# Fitting a nanobody to an antitoxin domain

The binder covers a mostly helical surface, a hydrophobic patch edged with charges, on the Antitoxin Xre/MbcA/ParS-like toxin-binding domain-containing protein from the Terrabacteria group. Nothing here has been made or tested; structures and binding effects alike are predictions.

Target: MPVTVSARLRALTDDVGSQAAIAELLHVHRSRVSRWLSGGQPDPRNRARIAGLDFVLSRLLDVYERDGAMEWLRGFNAHLDNRRPIDLLREGRALEVAAAIEQAAAGSYS

Starting nanobody: QWQLVESGGGLVQAGGSLRLSCTASGFTISTLFMGWYRQTAGNEREWVAWITSKGKTGYADSVKGRFTISRDNAKNTVYLQMNSLKPEDTAVYYCAAVGRDPVTGLGGLYWGQGTPVTVSS

Structure prediction before any mutation:
Amino acid sequence: MPVTVSARLRALTDDVGSQAAIAELLHVHRSRVSRWLSGGQPDPRNRARIAGLDFVLSRLLDVYERDGAMEWLRGFNAHLDNRRPIDLLREGRALEVAAAIEQAAAGSYS
Amino acid sequence: QWQLVESGGGLVQAGGSLRLSCTASGFTISTLFMGWYRQTAGNEREWVAWITSKGKTGYADSVKGRFTISRDNAKNTVYLQMNSLKPEDTAVYYCAAVGRDPVTGLGGLYWGQGTPVTVSS
Repeated sequence: MPVTVSARLRALTDDVGSQAAIAELLHVHRSRVSRWLSGGQPDPRNRARIAGLDFVLSRLLDVYERDGAMEWLRGFNAHLDNRRPIDLLREGRALEVAAAIEQAAAGSYS
Repeated sequence: QWQLVESGGGLVQAGGSLRLSCTASGFTISTLFMGWYRQTAGNEREWVAWITSKGKTGYADSVKGRFTISRDNAKNTVYLQMNSLKPEDTAVYYCAAVGRDPVTGLGGLYWGQGTPVTVSS
């Protein structure tokens, strides 16, 4: 059975470290995150962003510790044409961000 | 060589069910992120579902509650159970893997050949 949006967001909040950090990553007000954690239904665009963030963070936190993962998301990335991974996530382009994580992970071990 | 092979597509009436399979050869999927995407004529591929290496799942709103992604690492296979099918679900369905190329060490995104699904009304 799929988990609820609130359960998914709660797990994300634990991974990232605060509701404020989640709100910043999703580019929304903190009050919206709080409402969604209490069972409010996100709009379709934000549901997609939450799913994308969850997908990306699941791999990113296997590669980096939390602070490193947050720095990676905010840094300009050559594999993304010098754009920030967080900007692509906010645009719903999680697949491209996931591929860039794999390229970074491979470079770290070569 | 790395290969993803989808199967299980076909023609089904609205309200029916199909189970898609995606079997990997040349690599193991246990540490990889796997996903299903679909494409209708004239459109870009759209995300349908993801499953992480640890089993967390995510679904597009259009399929939530009707589709279930799962993995069986022992069979090196990912599944998409599609229930309550609608004509809007008609598309070519693609399996995808996100992982590191074992030869080059470079990370990448790999696609299968696709399996067509047609849902008649």

Numbering is sequential along each chain. Initially, binder F33 and W50 meet target F55, while binder K54 and K56 pair with target D62 and D54, respectively. Each step alters the template, the best binder so far.

## Step 1

Would V to H at position 98, G to V at 105 and L to M at 109 make the complex more or less stable?

Less stable, by prediction. In CDR3, V98 and L109 rest against target A98 and L95, and G105 grazes target A106. The variant cannot be placed reliably, and no single substitution can be blamed.

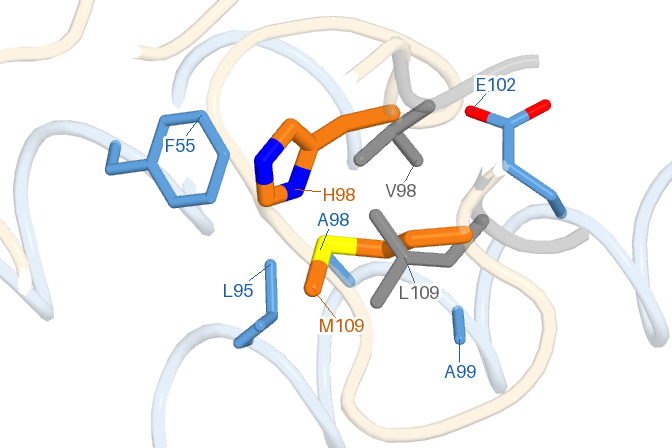
V to H at 98 and L to M at 109 on the earlier pose, with old side chains gray, new ones orange, and target L95, A98 and neighbours blue. These views use one predicted model apiece and draw its polar contacts as dashes; the description keeps to bonds found in a majority of the models.

## Step 2

How does K to R at position 54 affect recognition?

Predicted recognition suffers. Arginine keeps the charge that pairs this CDR2 residue with target D62, but an uncertain pose leaves the loss unexplained.

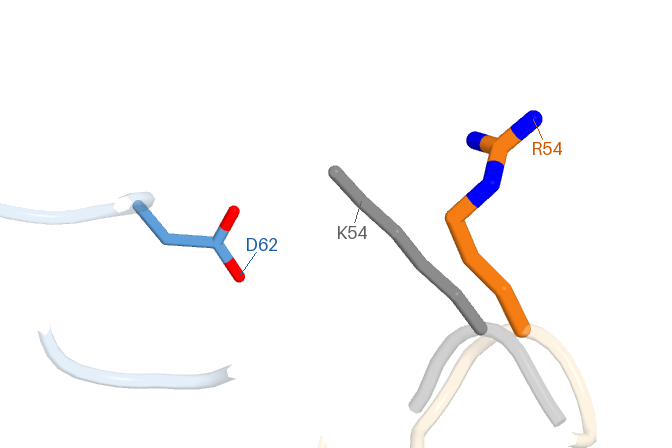
K to R at 54 on the earlier pose, near target D62.

## Step 3

Does V to S at position 103 diminish binding?

Yes, predicted binding falls. This CDR3 valine has no stable contact to lose and the variant's placement is doubtful, so the cause is unclear.

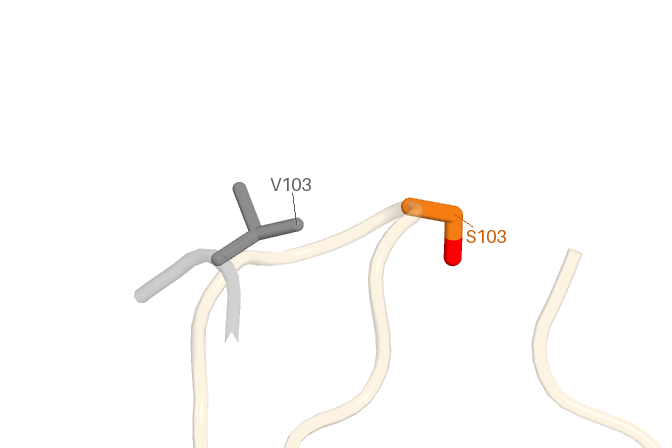
V to S at 103 on the earlier pose, with no target residue nearby.

## Step 4

Would F to Q at position 33, G to Y at 58 and R to I at 100 strengthen the grip?

No, the modelled grip weakens. CDR1's F33 lies against target F55, S58 and R59, binder R100 meets target A106, and binder G58 has no regular partner. Losing hydrophobic packing may matter, but the variant has no dependable pose.

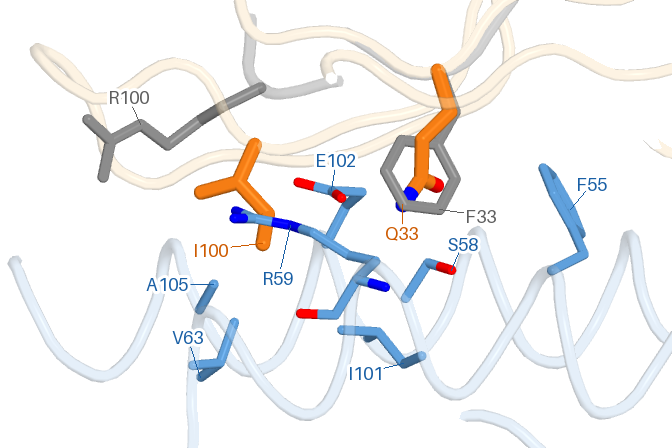
F to Q at 33 and R to I at 100 on the earlier pose, near target F55, R59 and E102.

## Step 5

With V to I at position 98, is the complex more or less stable?

It is predicted to be less stable. Valine's fit against target A98 may leave no room for another carbon, though isoleucine's placement is uncertain.

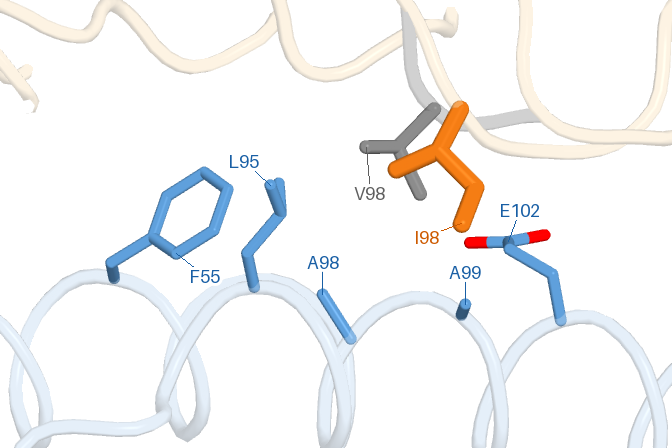
V to I at 98 on the earlier pose, near target L95, A98 and A99.

## Step 6

What does S to I at position 53 do to recognition?

Computed recognition worsens. This CDR2 serine has no lasting contact and the variant no trustworthy pose, so contacts offer no explanation.

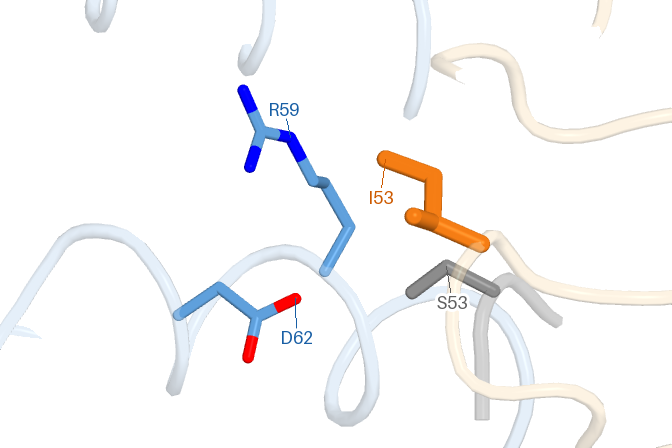
S to I at 53, near target R59 and D62.

## Step 7

Is binding diminished by G to W at position 58?

No, predicted binding is greatly enhanced, and this becomes the template. Where CDR2's glycine offers no side chain, tryptophan covers target A51, D54, F55 and S58 and hydrogen-bonds to D54. That probably outweighs binder F33 and K56 losing target S58, and K56 nearing the positive target R8.

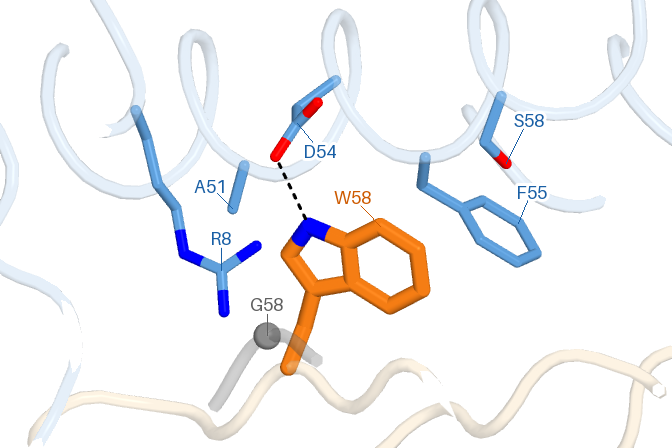
G to W at 58, near target A51, D54, F55 and S58.

## Step 8

Would K to D at position 56 tighten the grip?

No, the predicted grip is far weaker. This CDR2 residue loses its salt bridge to target D54 and merely leans on target R8. Binder W58 also leaves target F55 and S58 while gaining I50. Both losses plausibly contribute.

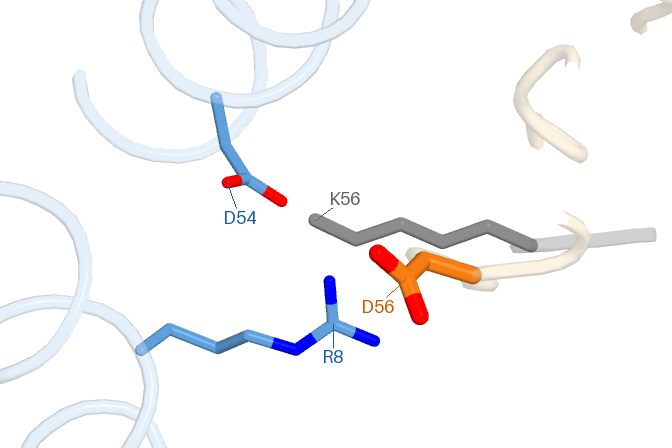
K to D at 56, near target R8 and D54.

## Step 9

Does G to Y at position 107 raise or lower the complex's stability?

Modelled stability drops. CDR3's backbone hydrogen bond to target Q103 gives way to tyrosine packing against target A51, G52, F55, A94 and L95. The binder docks differently, so these contacts probably replace existing ones.

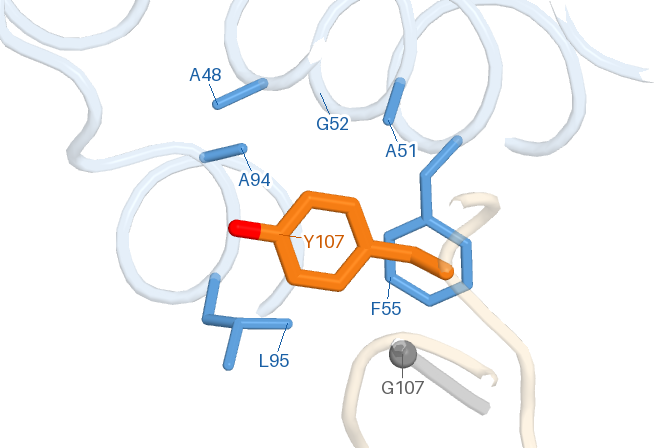
G to Y at 107, with the old binder on the new pose, near target F55 and L95.

## Step 10

How does recognition respond to K to E at position 56?

It suffers badly in the prediction. An acid replaces the lysine paired with target D54, suggesting repulsion, although no reliable pose confirms it.

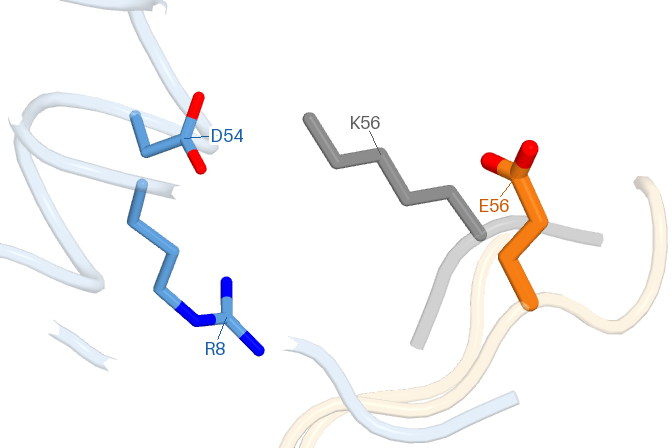
K to E at 56, near target R8 and D54.

## Step 11

Does G to F at position 105 reduce binding?

No, expected binding is about the same, and the template stays. Glycine only brushes target A106, and the ring finds no consistent partner.

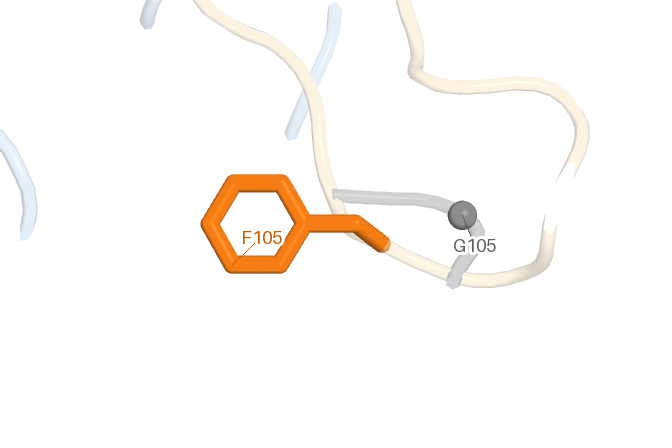
G to F at 105, with the old binder on the new pose and no target residue nearby.

## Step 12

Would L to K at position 106 strengthen the grip?

Yes, predicted binding strengthens, and the template takes K106. Neither side chain at this CDR3 position steadily touches the target, so contacts do not explain the gain.

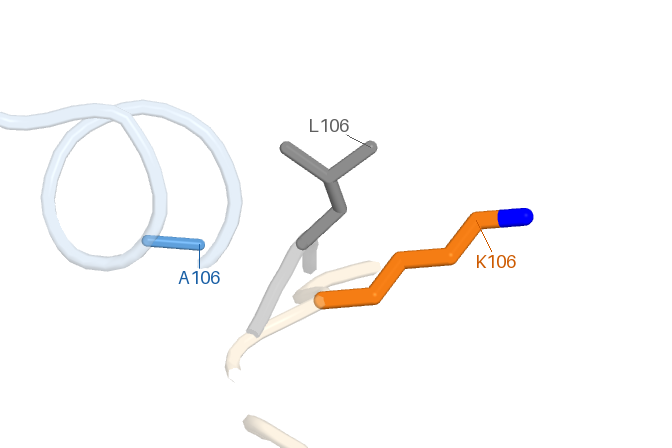
L to K at 106, near target A106.

## Step 13

On this template, would K to R at position 54 make the complex more or less stable?

Less stable, as computed. Here neither residue holds a target contact, leaving the reason open.

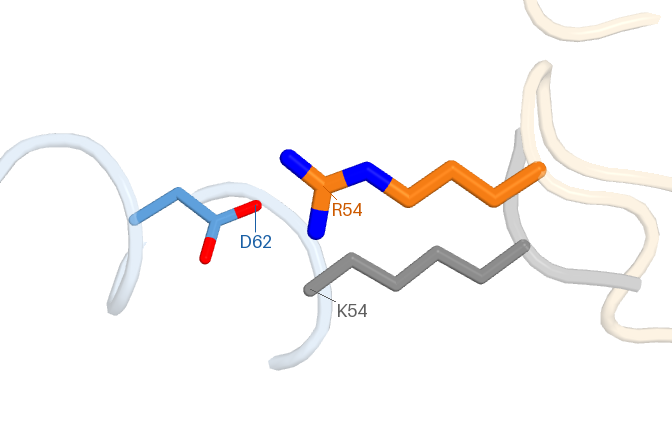
K to R at 54, near target D62.

## Step 14

How do K to R at position 54, K to D at 56 and V to S at 103 affect recognition?

Predicted recognition falls sharply. Binder R54 just grazes target S58, while D56 and S103 engage nothing steadily. Likely costs are the broken salt bridge to target D54 and binder W58 leaving target F55.

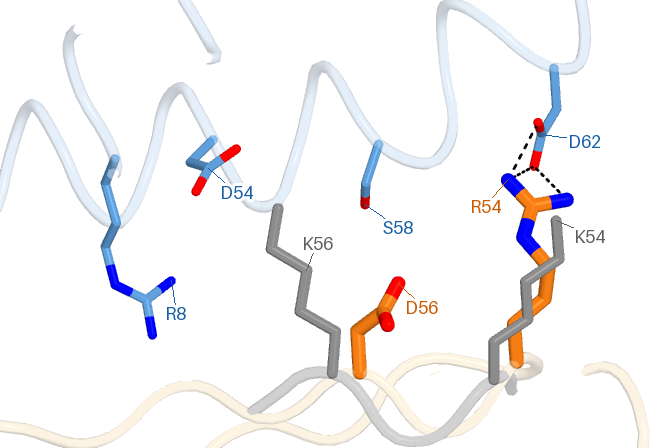
K to R at 54 and K to D at 56, near target R8, D54 and S58.

## Step 15

Is binding diminished by K to N at position 56, W to D at 58 and R to H at 100?

Yes, modelled binding is much diminished. Binder N56 lacks the bridge to target D54, while H100 keeps the contact with target A106. Binder D58 pairs with target R8 and R47, but approaches the negative D54 and gives up most of tryptophan's packing. The new pairs apparently cannot compensate.

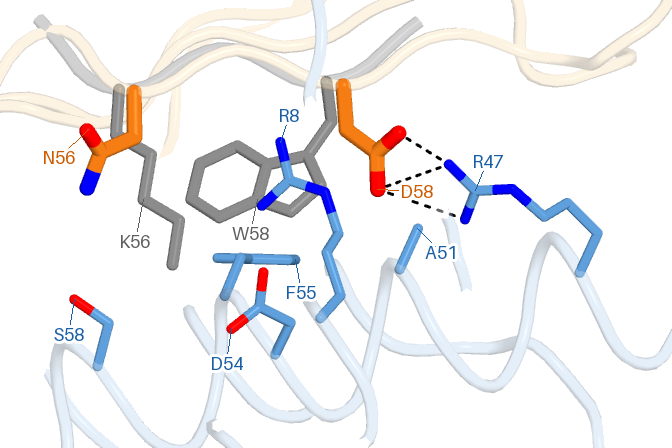
K to N at 56 and W to D at 58, near target R8, R47 and D54.

## Step 16

Would K to R at position 54, K to D at 56 and W to G at 58 tighten the grip?

Yes, the predicted grip tightens, and all three enter the template. The binder shifts: R54 takes over the bridge to target D54, despite nearing target R8, and D56 pairs with R8 and touches target A51. Binder G58 only skims target A48, but F33 trades target R59 for A94, L95 and A98.

The same R54 and D56 fare badly in step 14, so removing tryptophan may permit the shift. That variant also carries S103, however, so the comparison is imperfect.

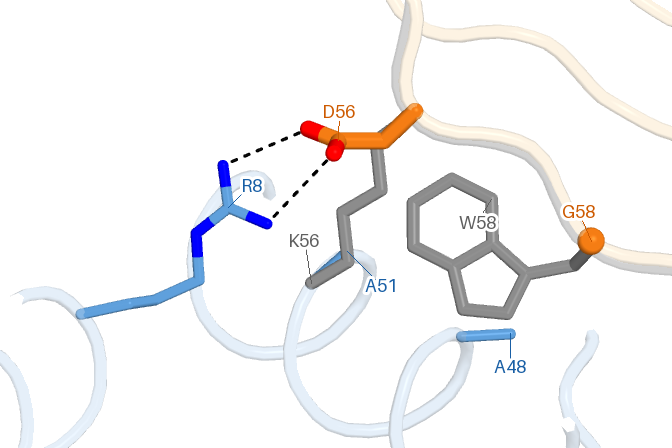
K to D at 56 and W to G at 58, with the old binder on the new pose, near target R8, A48 and A51.

## Step 17

With F to Y at position 33, R to W at 54 and G to V at 99, is the complex more or less stable?

Far less stable, by prediction, and differently docked. Binder Y33 hydrogen-bonds to the backbone of target G52 but loses F55, A94 and A98. Binder W54 swaps the salt bridge for packing against target A48 and A51, and CDR3's V99 loses a faint contact with target E102. Their individual costs cannot be separated.

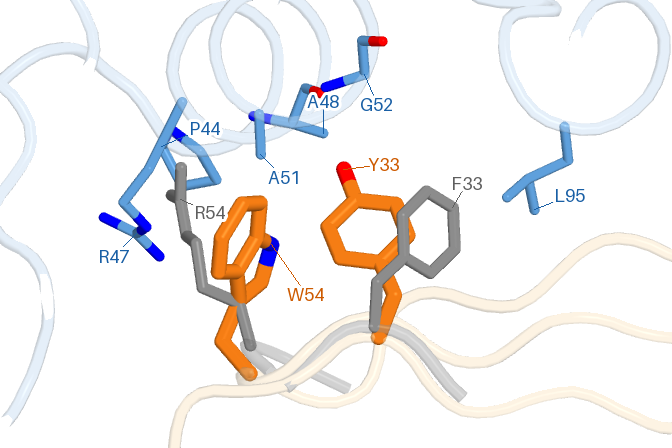
F to Y at 33 and R to W at 54, with the old binder on the new pose, near target A48, A51, G52 and L95.

## Step 18

What effect does T to F at position 52 have on recognition?

Computed recognition declines. Either CDR2 side chain touches target F55, but binder W50 loses target G52, while R100 gains a hydrogen bond to the backbone of target E102. The larger ring may disturb neighbouring packing.

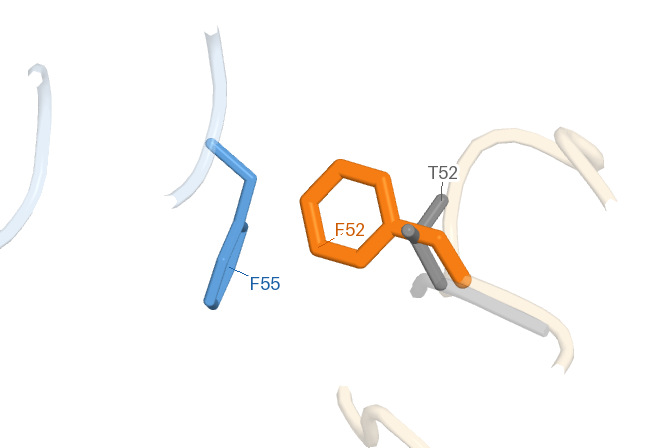
T to F at 52, near target F55.

## What this target wants

The best design comes from step 16 and is predicted to bind far better than the start. It carries K to R at position 54, K to D at 56 and L to K at 106.

Final nanobody: QWQLVESGGGLVQAGGSLRLSCTASGFTISTLFMGWYRQTAGNEREWVAWITSRGDTGYADSVKGRFTISRDNAKNTVYLQMNSLKPEDTAVYYCAAVGRDPVTGKGGLYWGQGTPVTVSS

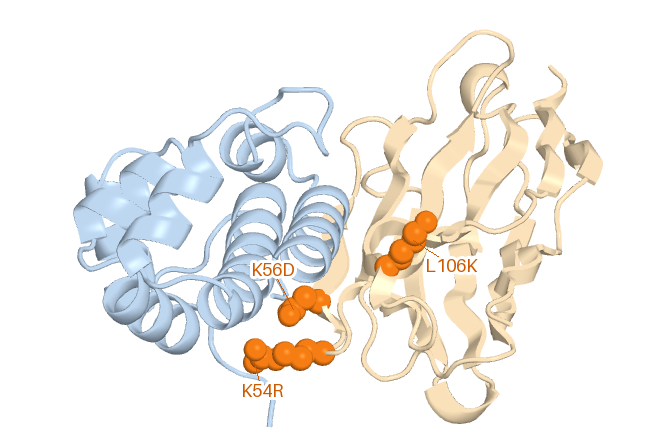
The final complex, with the target pale blue, the binder pale orange and side chains differing from the start as orange spheres.

The predictions favor hydrophobic cover for target F55, A94, L95, A98 and A99, supplied by aromatic F33, Y37 and W50, aliphatic V98 and L109, and compact T52. Binder W47 covers the target loop at G92 and R93.

At the rim, they favor complementary charges: binder R54 with target D54, D56 with target R8, and R100 with target E102. Every template gives target D54 a positive partner, and positions 54, 56 and 58 seem best chosen together: K56 works with W58, while R54 and D56 work with G58. Binder K106 helps for reasons unseen.

The predictions disfavor extra bulk at binder positions 52, 53, 98 and 107, serine at 103, R54 introduced alone, and an acid at 56 without another positive partner for target D54.